Designing a nanobody against a RelE/ParE family toxin

The target is a toxin of the RelE/ParE family, from a type II toxin-antitoxin system of Endozoicomonas. The binding site lies mostly on its strands and adjoining loops, with a helix at one edge.

Target sequence: MKVRLSVAARDDYRKIATYLDEHCPAVTDRILDTLKFNLDRLQDHPMAGNKVGRYRKIQVVGTPYVMYYLLTTSELLVVRIFHEKQKR

Starting nanobody sequence: DVQLVESGGGLVQPGGSLRLSCAYSGSTSSIDVVDWYRQAPGKERELVAGIVFEGGGYADSTNYADSVKGRFTISRDSAKNTVYLQMNSLKPEDTAVYYCNAQGLLGGRVYSYWGQGTQVTVSS

Predicted starting complex, target first:
């Protein structure tokens, strides 16, 4: 299944990278690599996230981030990437 | 809030066509997906078709229940804030109340909005 990031999700990714470089530079590369690894795994395991309505939500293990995504017949669209405490 | 209004239902003969409209209004910028569901008397509500709003110049992605593939087409006119369901080659088993559903994501919460439905009756 093809994985794409929405415009909003790409913006989320940039903001995460900027935040980490400013506040936790020692871990930036590890966290971003972990995010990329989990995006790649979703191609083979599109049902891995928990259903929340039409969306699926998956915790990115080893980071404080969650991804929300939508499935269609042939595509997986990552809609947002949030810090786990941003859901308030 | 998001408000959804379905229209276009009615009585039609087998083999006929109808076009349903789902007009959405209110705080609509967060909507990511609109689905059509249907519910026949005594049956559970079932997904008929869905359209995922891609944005950024990309074509929207669609999906269909097997029972309607090739006969129904979901589409969107973003300028009119409307999602359509074109229903061709209608069969008596397509008789149901059709509901549109919109879902969006705000602050890590999924919001779901339903219209009140429009009746489609396929009868000779």
């Amino acid at each position: 299944m093809k994985v794409r990031l929405s415009v909003a999700a790409r913006d989320d990714y940039r903001k995460i990278a900027t935040y980490l470089d400013e506040h936790c530079p020692a871990v930036t590369d590890r966290i971003l690599d972990t995010l990329k690894f989990n995006l790649d795994r979703l191609q083979d395991h599109p049902m891995a996230g928990n259903k929340v309505g039409r969306y699926r939500k998956i915790q990115v293990v080893g980071t404080p981030y969650v991804m929300y995504y939508l499935l269609t017949t042939s595509e997986l669209l990552v809609v947002r990437i949030f810090h786990e405490k941003q859901k308030r | 809030d998001v408000q959804l209004v379905e229209s276009g239902g009615g009585l039609v003969q087998p083999g006929g066509s109808l076009r349903l409209s789902c007009a959405y209004s209110g705080s609509t910028s967060s909507i990511d997906v609109v689905d059509w569901y249907r519910q026949a008397p005594g049956k559970e509500r079932e997904l008929v078709a869905g359209i995922v709003f891609e944005g950024g110049g990309y074509a929207d992605s669609t999906n269909y229940a097997d029972s309607v593939k090739g006969r129904f087409t979901i589409s969107r006119d973003s300028a009119k804030n409307t999602v359509y369901l074109q229903m061709n080659s209608l069969k008596p088993e397509d008789t149901a109340v059709y509901y549109c559903n919109a879902q969006g994501l705000l602050g890590g919460r999924v919001y779901s909005y339903w219209g009140q439905g429009t009746q489609v009756t396929v009868s000779s």

Numbering runs sequentially along each chain rather than following an antibody scheme. Swapped residues always belong to the binder, and the residues they touch to the target. Every structure and binding change here is computed, and none has been checked by measurement. Each mutant is made from the running best and compared with it, beginning with the starting nanobody.

Mutant 1. Problem: Q103 in CDR3 lies against target G53 and R54 and hydrogen-bonds to the R54 backbone, while its own backbone bonds to Y55. Does Q103→F improve predicted binding? Solution: No, it is a large regression. Phenylalanine touches G53, R54 and Y55 without those hydrogen bonds, and binder N63 loses its bond to R54. Ring packing apparently cannot replace glutamine's polar fit.

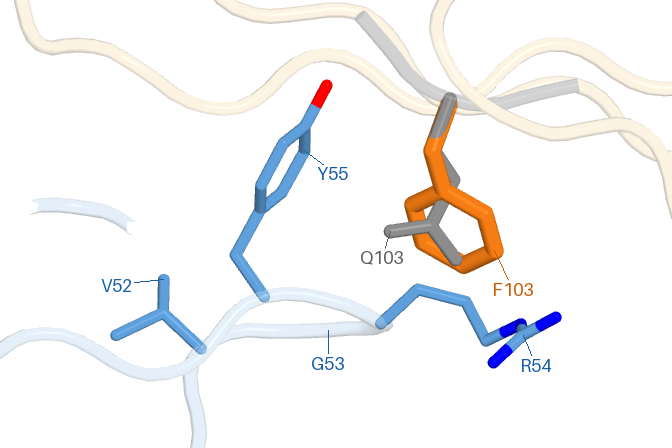
Q103→F beside target V52, G53, R54 and Y55, with the old side chain gray, the new one orange and target residues blue. The close-ups each come from a single predicted structure, whose polar contacts are dashed; some don't hold up in repeat predictions, and the text doesn't count them.

Mutant 2. Problem: D32 in CDR1 packs and hydrogen-bonds with target Y55. In CDR3, the G108 backbone bonds to Y68, and R109 has no consistent partner. Determine whether predicted binding rises after D32→I, G108→L and R109→W. Solution: No, it falls sharply, and the complex cannot be modelled reliably. Losing the polar group at 32 may matter, but this mutant cannot separate the swaps.

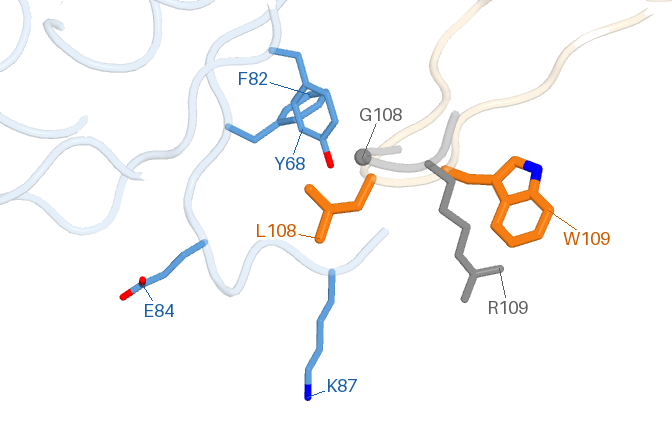
G108→L and R109→W with target Y68, F82, E84 and K87.

Mutant 3. Problem: D35 in CDR1 forms a salt bridge with target R54. In CDR2, V52 rests on L70 and T72, and G56 grazes V7. Would you expect D35→I, V52→N and G56→I to loosen the binder's hold? Solution: Yes, the predicted hold loosens greatly, leaving no dependable binding position. Removing a charge partner and making a nonpolar contact polar are both plausible causes.

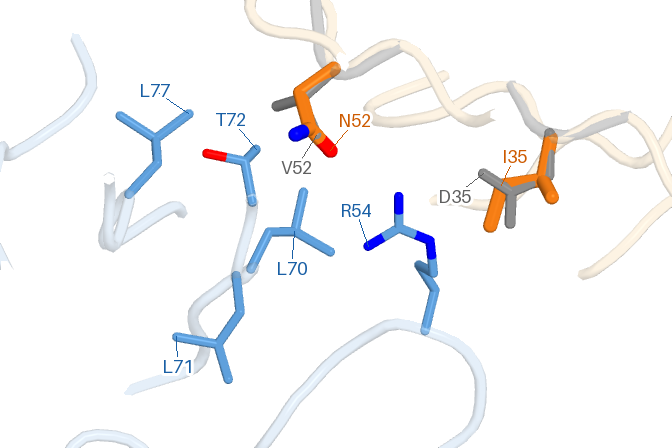
V52→N and D35→I overlaid on the earlier design's pose, with target R54, L70, T72 and L77.

Mutant 4. Problem: Binder D32 leans on target Y55 and hydrogen-bonds to it. Categorise the predicted effect of D32→P: affinity-enhancing, affinity-reducing or affinity-neutral. Solution: Strongly affinity-reducing. Proline packs against Y55 and V79 but offers no side-chain hydrogen bond, and binder V52, Y58 and L105 also lose contacts. Position 32 seems to need a polar group facing the tyrosine.

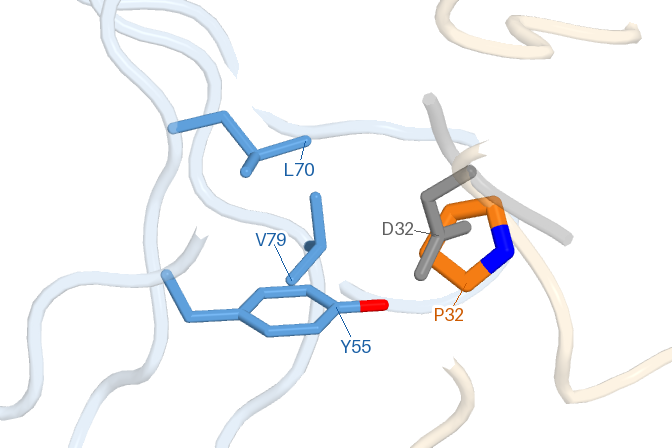
D32→P with target Y55, L70 and V79.

Mutant 5. Problem: V33 in CDR1 nestles against target R54 and L70. What is V33→I likely to do to binding? Solution: Likely diminish it. Isoleucine keeps R54 but loses L70, and binder Q103 slips off target G53. Even one extra carbon may disturb the fit.

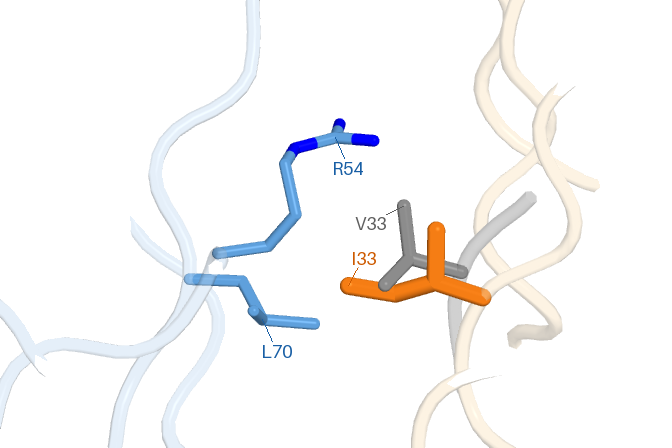
V33→I with target R54 and L70.

Mutant 6. Problem: Binder V33 touches target R54 and L70. In CDR3, L105 packs against Y55, Y68, R80 and F82, and V110 against target V52 and Y55. Pick the word for predicted binding after V33→Y, L105→I and V110→Y: stronger or weaker? Solution: Much weaker, with no trustworthy model of the complex. Replacing valines with aromatic rings may crowd the interface, though the leucine swap could also contribute.

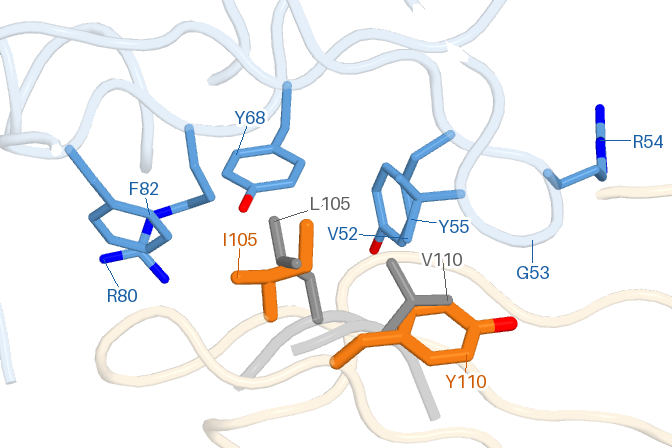
L105→I and V110→Y with target V52, Y55, Y68, R80 and F82.

Mutant 7. Problem: G108 in CDR3 has no side chain and bonds to target Y68 through its backbone. Does G108→E improve predicted binding? Solution: Yes, and this mutant becomes the running best. Glutamate forms a salt bridge with K57, hydrogen-bonds to Y68 and packs against Y68 and F82. Its length probably lets it cover the aromatic surface while delivering a negative charge to the lysine.

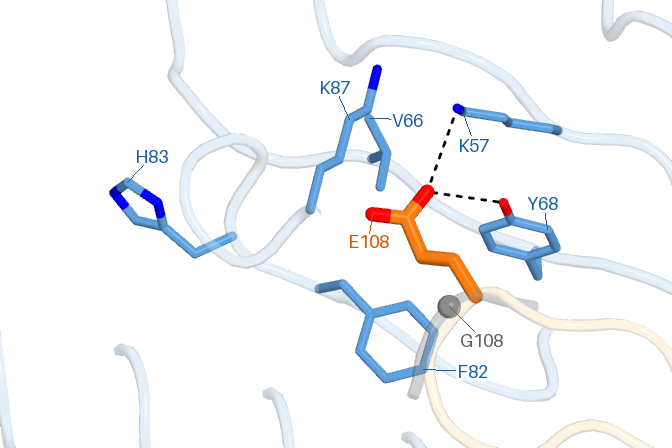
G108→E with target K57, V66, Y68 and F82.

Mutant 8. Problem: Binder D35 pairs with target R54, Y58 in CDR2 rests on R4, and V110 touches target V52 and Y55. Determine whether predicted binding rises after D35→Q, Y58→Q and V110→S. Solution: No, it drops steeply, and the binder's placement becomes uncertain. The mutant gives up a charge and nonpolar surface together, so no single cause stands out.

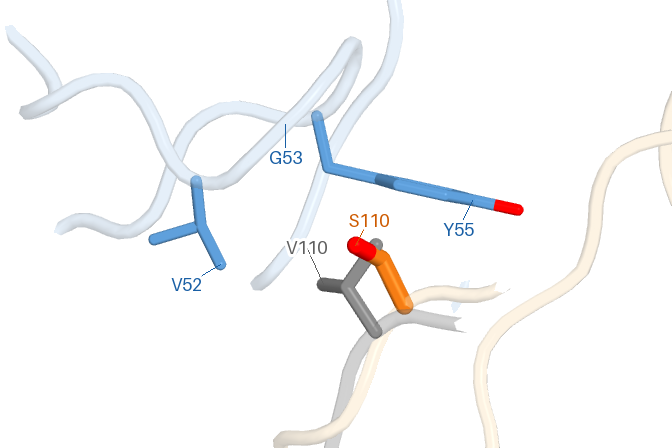
V110→S with target V52, G53 and Y55.

Mutant 9. Problem: Binder V52 sits against target L70 and T72. Would you expect V52→A to loosen the hold? Solution: Yes, it is predicted to loosen. Alanine only brushes L70, T72 and L77. Binder E54 and Y58 gain contact with target V7, while Y58 leaves R4. The rearrangement apparently fails to make up for valine's lost packing.

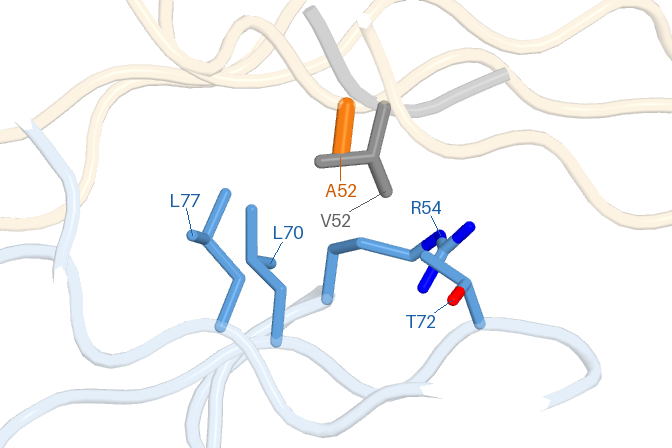
V52→A with target R54, L70, T72 and L77.

Mutant 10. Problem: G50 in CDR2 makes only glancing contact with target R54. Categorise the predicted effect of G50→N: affinity-enhancing, affinity-reducing or affinity-neutral. Solution: Strongly affinity-reducing. Asparagine merely skims R54 and T72, while binder V52 and S61 stop packing against T72. The added side chain may displace its neighbours without gaining a useful contact itself.

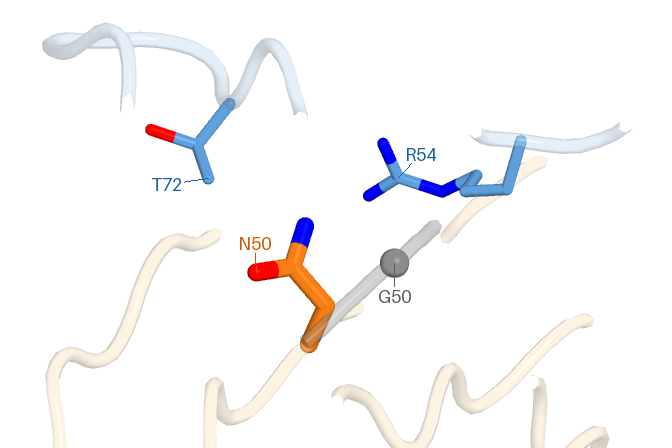
G50→N with target R54 and T72.

Mutant 11. Problem: Binder E54 in CDR2 forms a salt bridge with target R4 and touches L77, close to the like-charged E75. L106 has no regular partner, and E108 engages K57, Y68 and F82. What are E54→R, L106→R and E108→G likely to do to binding? Solution: Likely diminish it. The arginine at 54 pairs with E75 but lies near positive R4, and the one at 106 finds no partner. Glycine keeps only a backbone bond to Y68. Undoing mutant 7 probably contributes, although that swap is not isolated here.

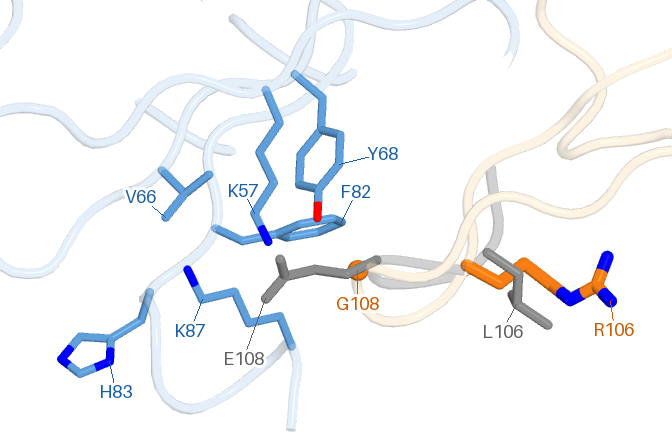
E108→G and L106→R with target K57, Y68 and F82.

Mutant 12. Problem: Binder D32 still packs and hydrogen-bonds with target Y55. Pick the word for predicted binding after D32→I alone: stronger or weaker? Solution: Far weaker, and no credible complex emerges. This swap could by itself account for mutant 2. Like proline, isoleucine lacks a polar group for the tyrosine, which may explain both results.

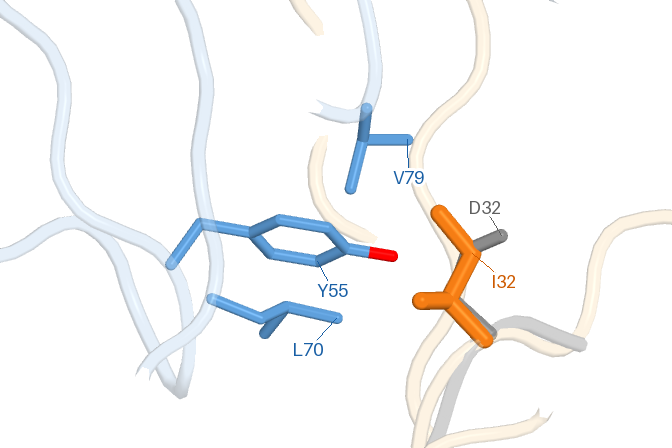
D32→I overlaid on the earlier design's pose, with target Y55, L70 and V79.

Mutant 13. Problem: Binder L105 packs against target Y55, Y68, R80 and F82, with a backbone bond to Y55. G107 brushes F82, and V110 touches target V52 and Y55. Do L105→Y, G107→A and V110→I improve predicted binding? Solution: No, they bring a large regression. Tyrosine retains only F82, alanine has no lasting contact, and isoleucine adds Y68. Binder E108 loses its salt bridge to K57 and its side-chain bond to Y68. Together, the larger residues probably unseat CDR3.

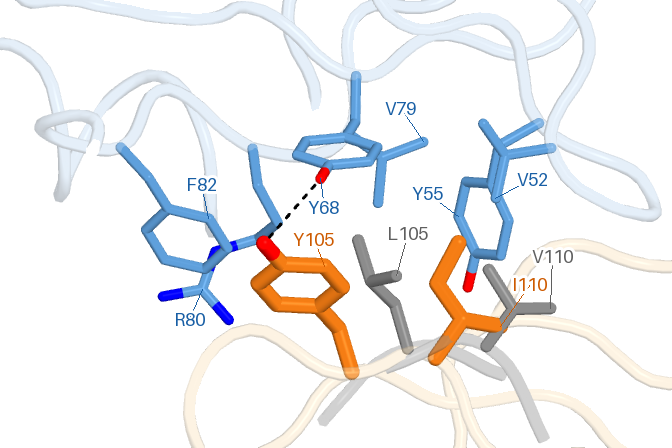
L105→Y and V110→I with target V52, Y55, Y68, R80 and F82.

Mutant 14. Problem: Binder V33 packs against target R54 and L70. Determine whether predicted binding rises after V33→L. Solution: No, it falls a long way. Leucine keeps both partners and adds Y55, while binder L105 loses its backbone bond to Y55. The contacts alone hardly explain so large a drop, but the isoleucine result also suggests that valine is the size that fits.

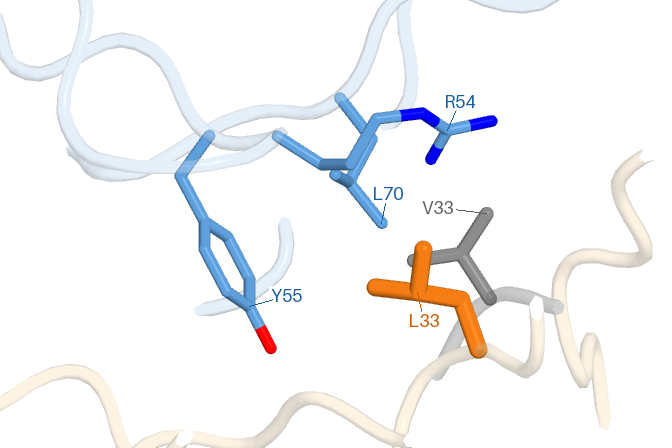
V33→L with target R54, Y55 and L70.

Mutant 15. Problem: Binder D35 lies against target R54 in a salt bridge. Would you expect D35→Q alone to loosen the hold? Solution: Yes, the predicted loss is severe, and the binder cannot be placed with confidence. Glutamine is polar but longer and uncharged, so the arginine appears to need a short, negative partner. This swap may be enough to explain mutant 8.

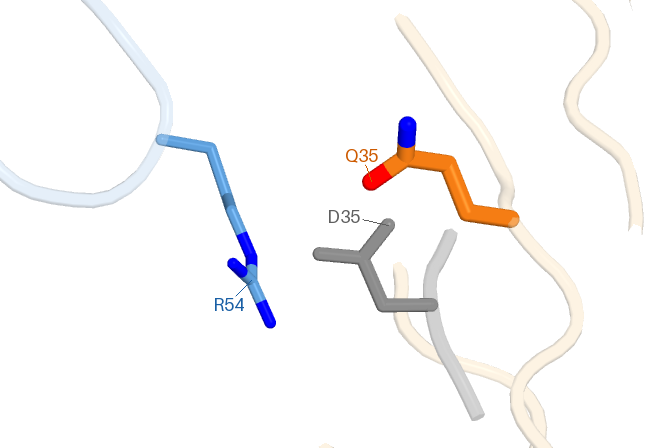
D35→Q with target R54.

Mutant 16. Problem: Binder D35 pairs with target R54, Y58 touches R4, and L105 contacts Y55, Y68, R80 and F82. Categorise the predicted effect of D35→K, Y58→G and L105→I: affinity-enhancing, affinity-reducing or affinity-neutral. Solution: Strongly affinity-reducing, with the arrangement of the complex left in doubt. Lysine would be expected to repel R54, consistent with the other swaps that remove this aspartate, but the accompanying changes may add to the loss.

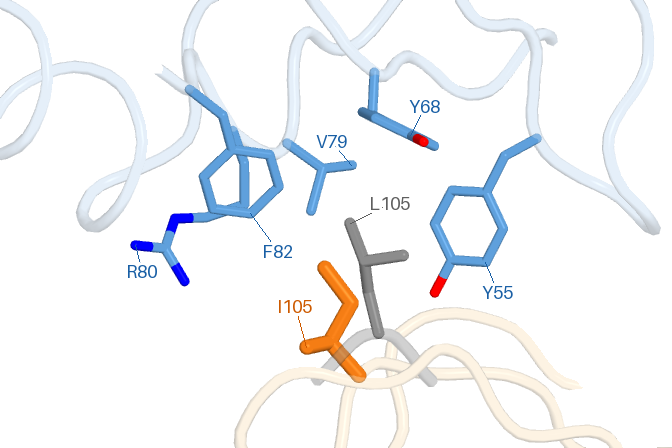
L105→I overlaid on the earlier design's pose, with target Y55, Y68, R80 and F82.

Mutant 17. Problem: Binder E54 touches target L77 and sits between opposite charges, attracted by R4 and repelled by E75. What is E54→A likely to do to binding? Solution: Likely enhance it, and this mutant becomes the running best. The A54 backbone hydrogen-bonds to the backbone of target V7. Binder Y58 moves from R4 to V7, V52 gains L77 and D32 gains V79, although L105 loses its backbone bond to Y55. Glutamate and arginine each face a like charge here, so a small neutral residue may help by avoiding repulsion.

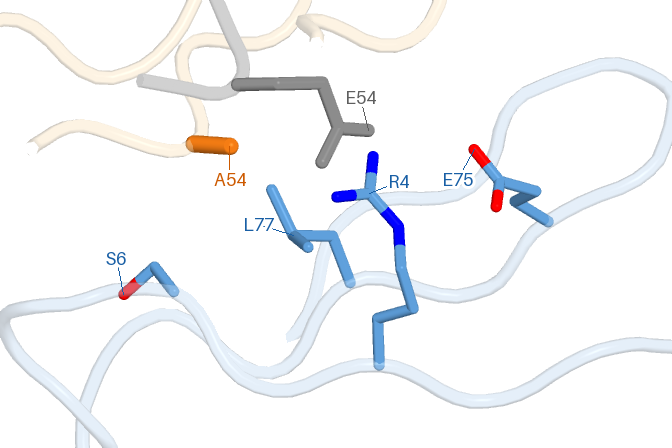
E54→A with target R4, S6, E75 and L77.

Mutant 18. Problem: Binder D32 now hydrogen-bonds to target Y55 and packs against Y55 and V79. Y58 rests on V7 and R10, hydrogen-bonding to R10, and the G104 backbone in CDR3 bonds to Y55. Pick the word for predicted binding after D32→N, Y58→L and G104→A: stronger or weaker? Solution: Stronger, so all these swaps enter the running best. Asparagine preserves aspartate's contacts, suggesting that 32 needs hydrogen bonding rather than charge. Leucine keeps the packing on V7 and R10 without the hydrogen bond, and A104 only grazes Y55. Binder A54 gains contact with L77, and L105 with F82. Closer packing may explain the gain, but no one swap can take the credit.

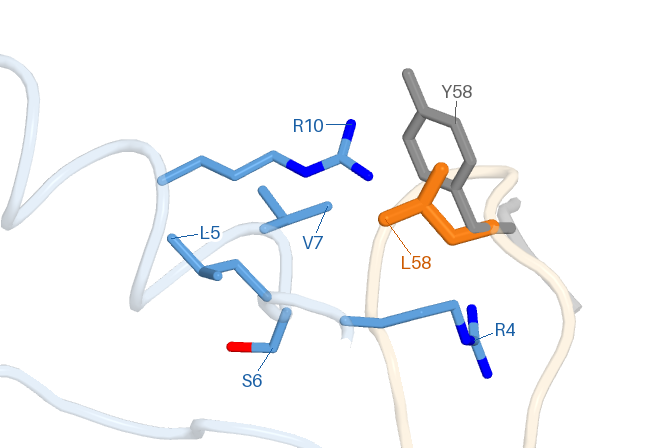
Y58→L with target R4, L5, S6, V7 and R10.

The overall best is mutant 18, which carries D32→N, E54→A, Y58→L, G104→A and G108→E. It is predicted to bind far better than the starting nanobody, and its interface is modelled with confidence.

Final nanobody sequence: DVQLVESGGGLVQPGGSLRLSCAYSGSTSSINVVDWYRQAPGKERELVAGIVFAGGGLADSTNYADSVKGRFTISRDSAKNTVYLQMNSLKPEDTAVYYCNAQALLGERVYSYWGQGTQVTVSS

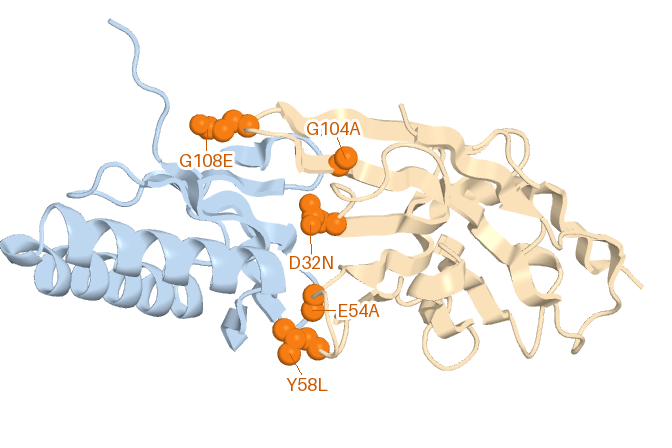
The whole final complex, with the target pale blue, the binder pale orange and side chains that differ from the start shown as orange spheres.

The predictions favor a binder built around target R54 and Y55. For R54, that means aspartate at binder position 35, supported by hydrogen bonds from Q103 and framework N63. For Y55, it means a short hydrogen-bonding side chain at 32, either aspartate or asparagine. Glutamate at 108 adds a partner for target K57 and covers Y68 and F82.

For packing, the predictions favor valine at binder positions 33 and 52, against target L70, and a small neutral residue at 54. Leucine at 58 is compatible with target V7 and R10. L105 and V110 are worth keeping against the surface around Y55, though neither is tested alone.

The predictions argue against nonpolar replacements at 32 or 103, removing the negative charge at 35, enlarging 33, shrinking 52, and crowding G50 with asparagine. They also suggest avoiding a charge at binder position 54, where target R4 and E75 each oppose one sign.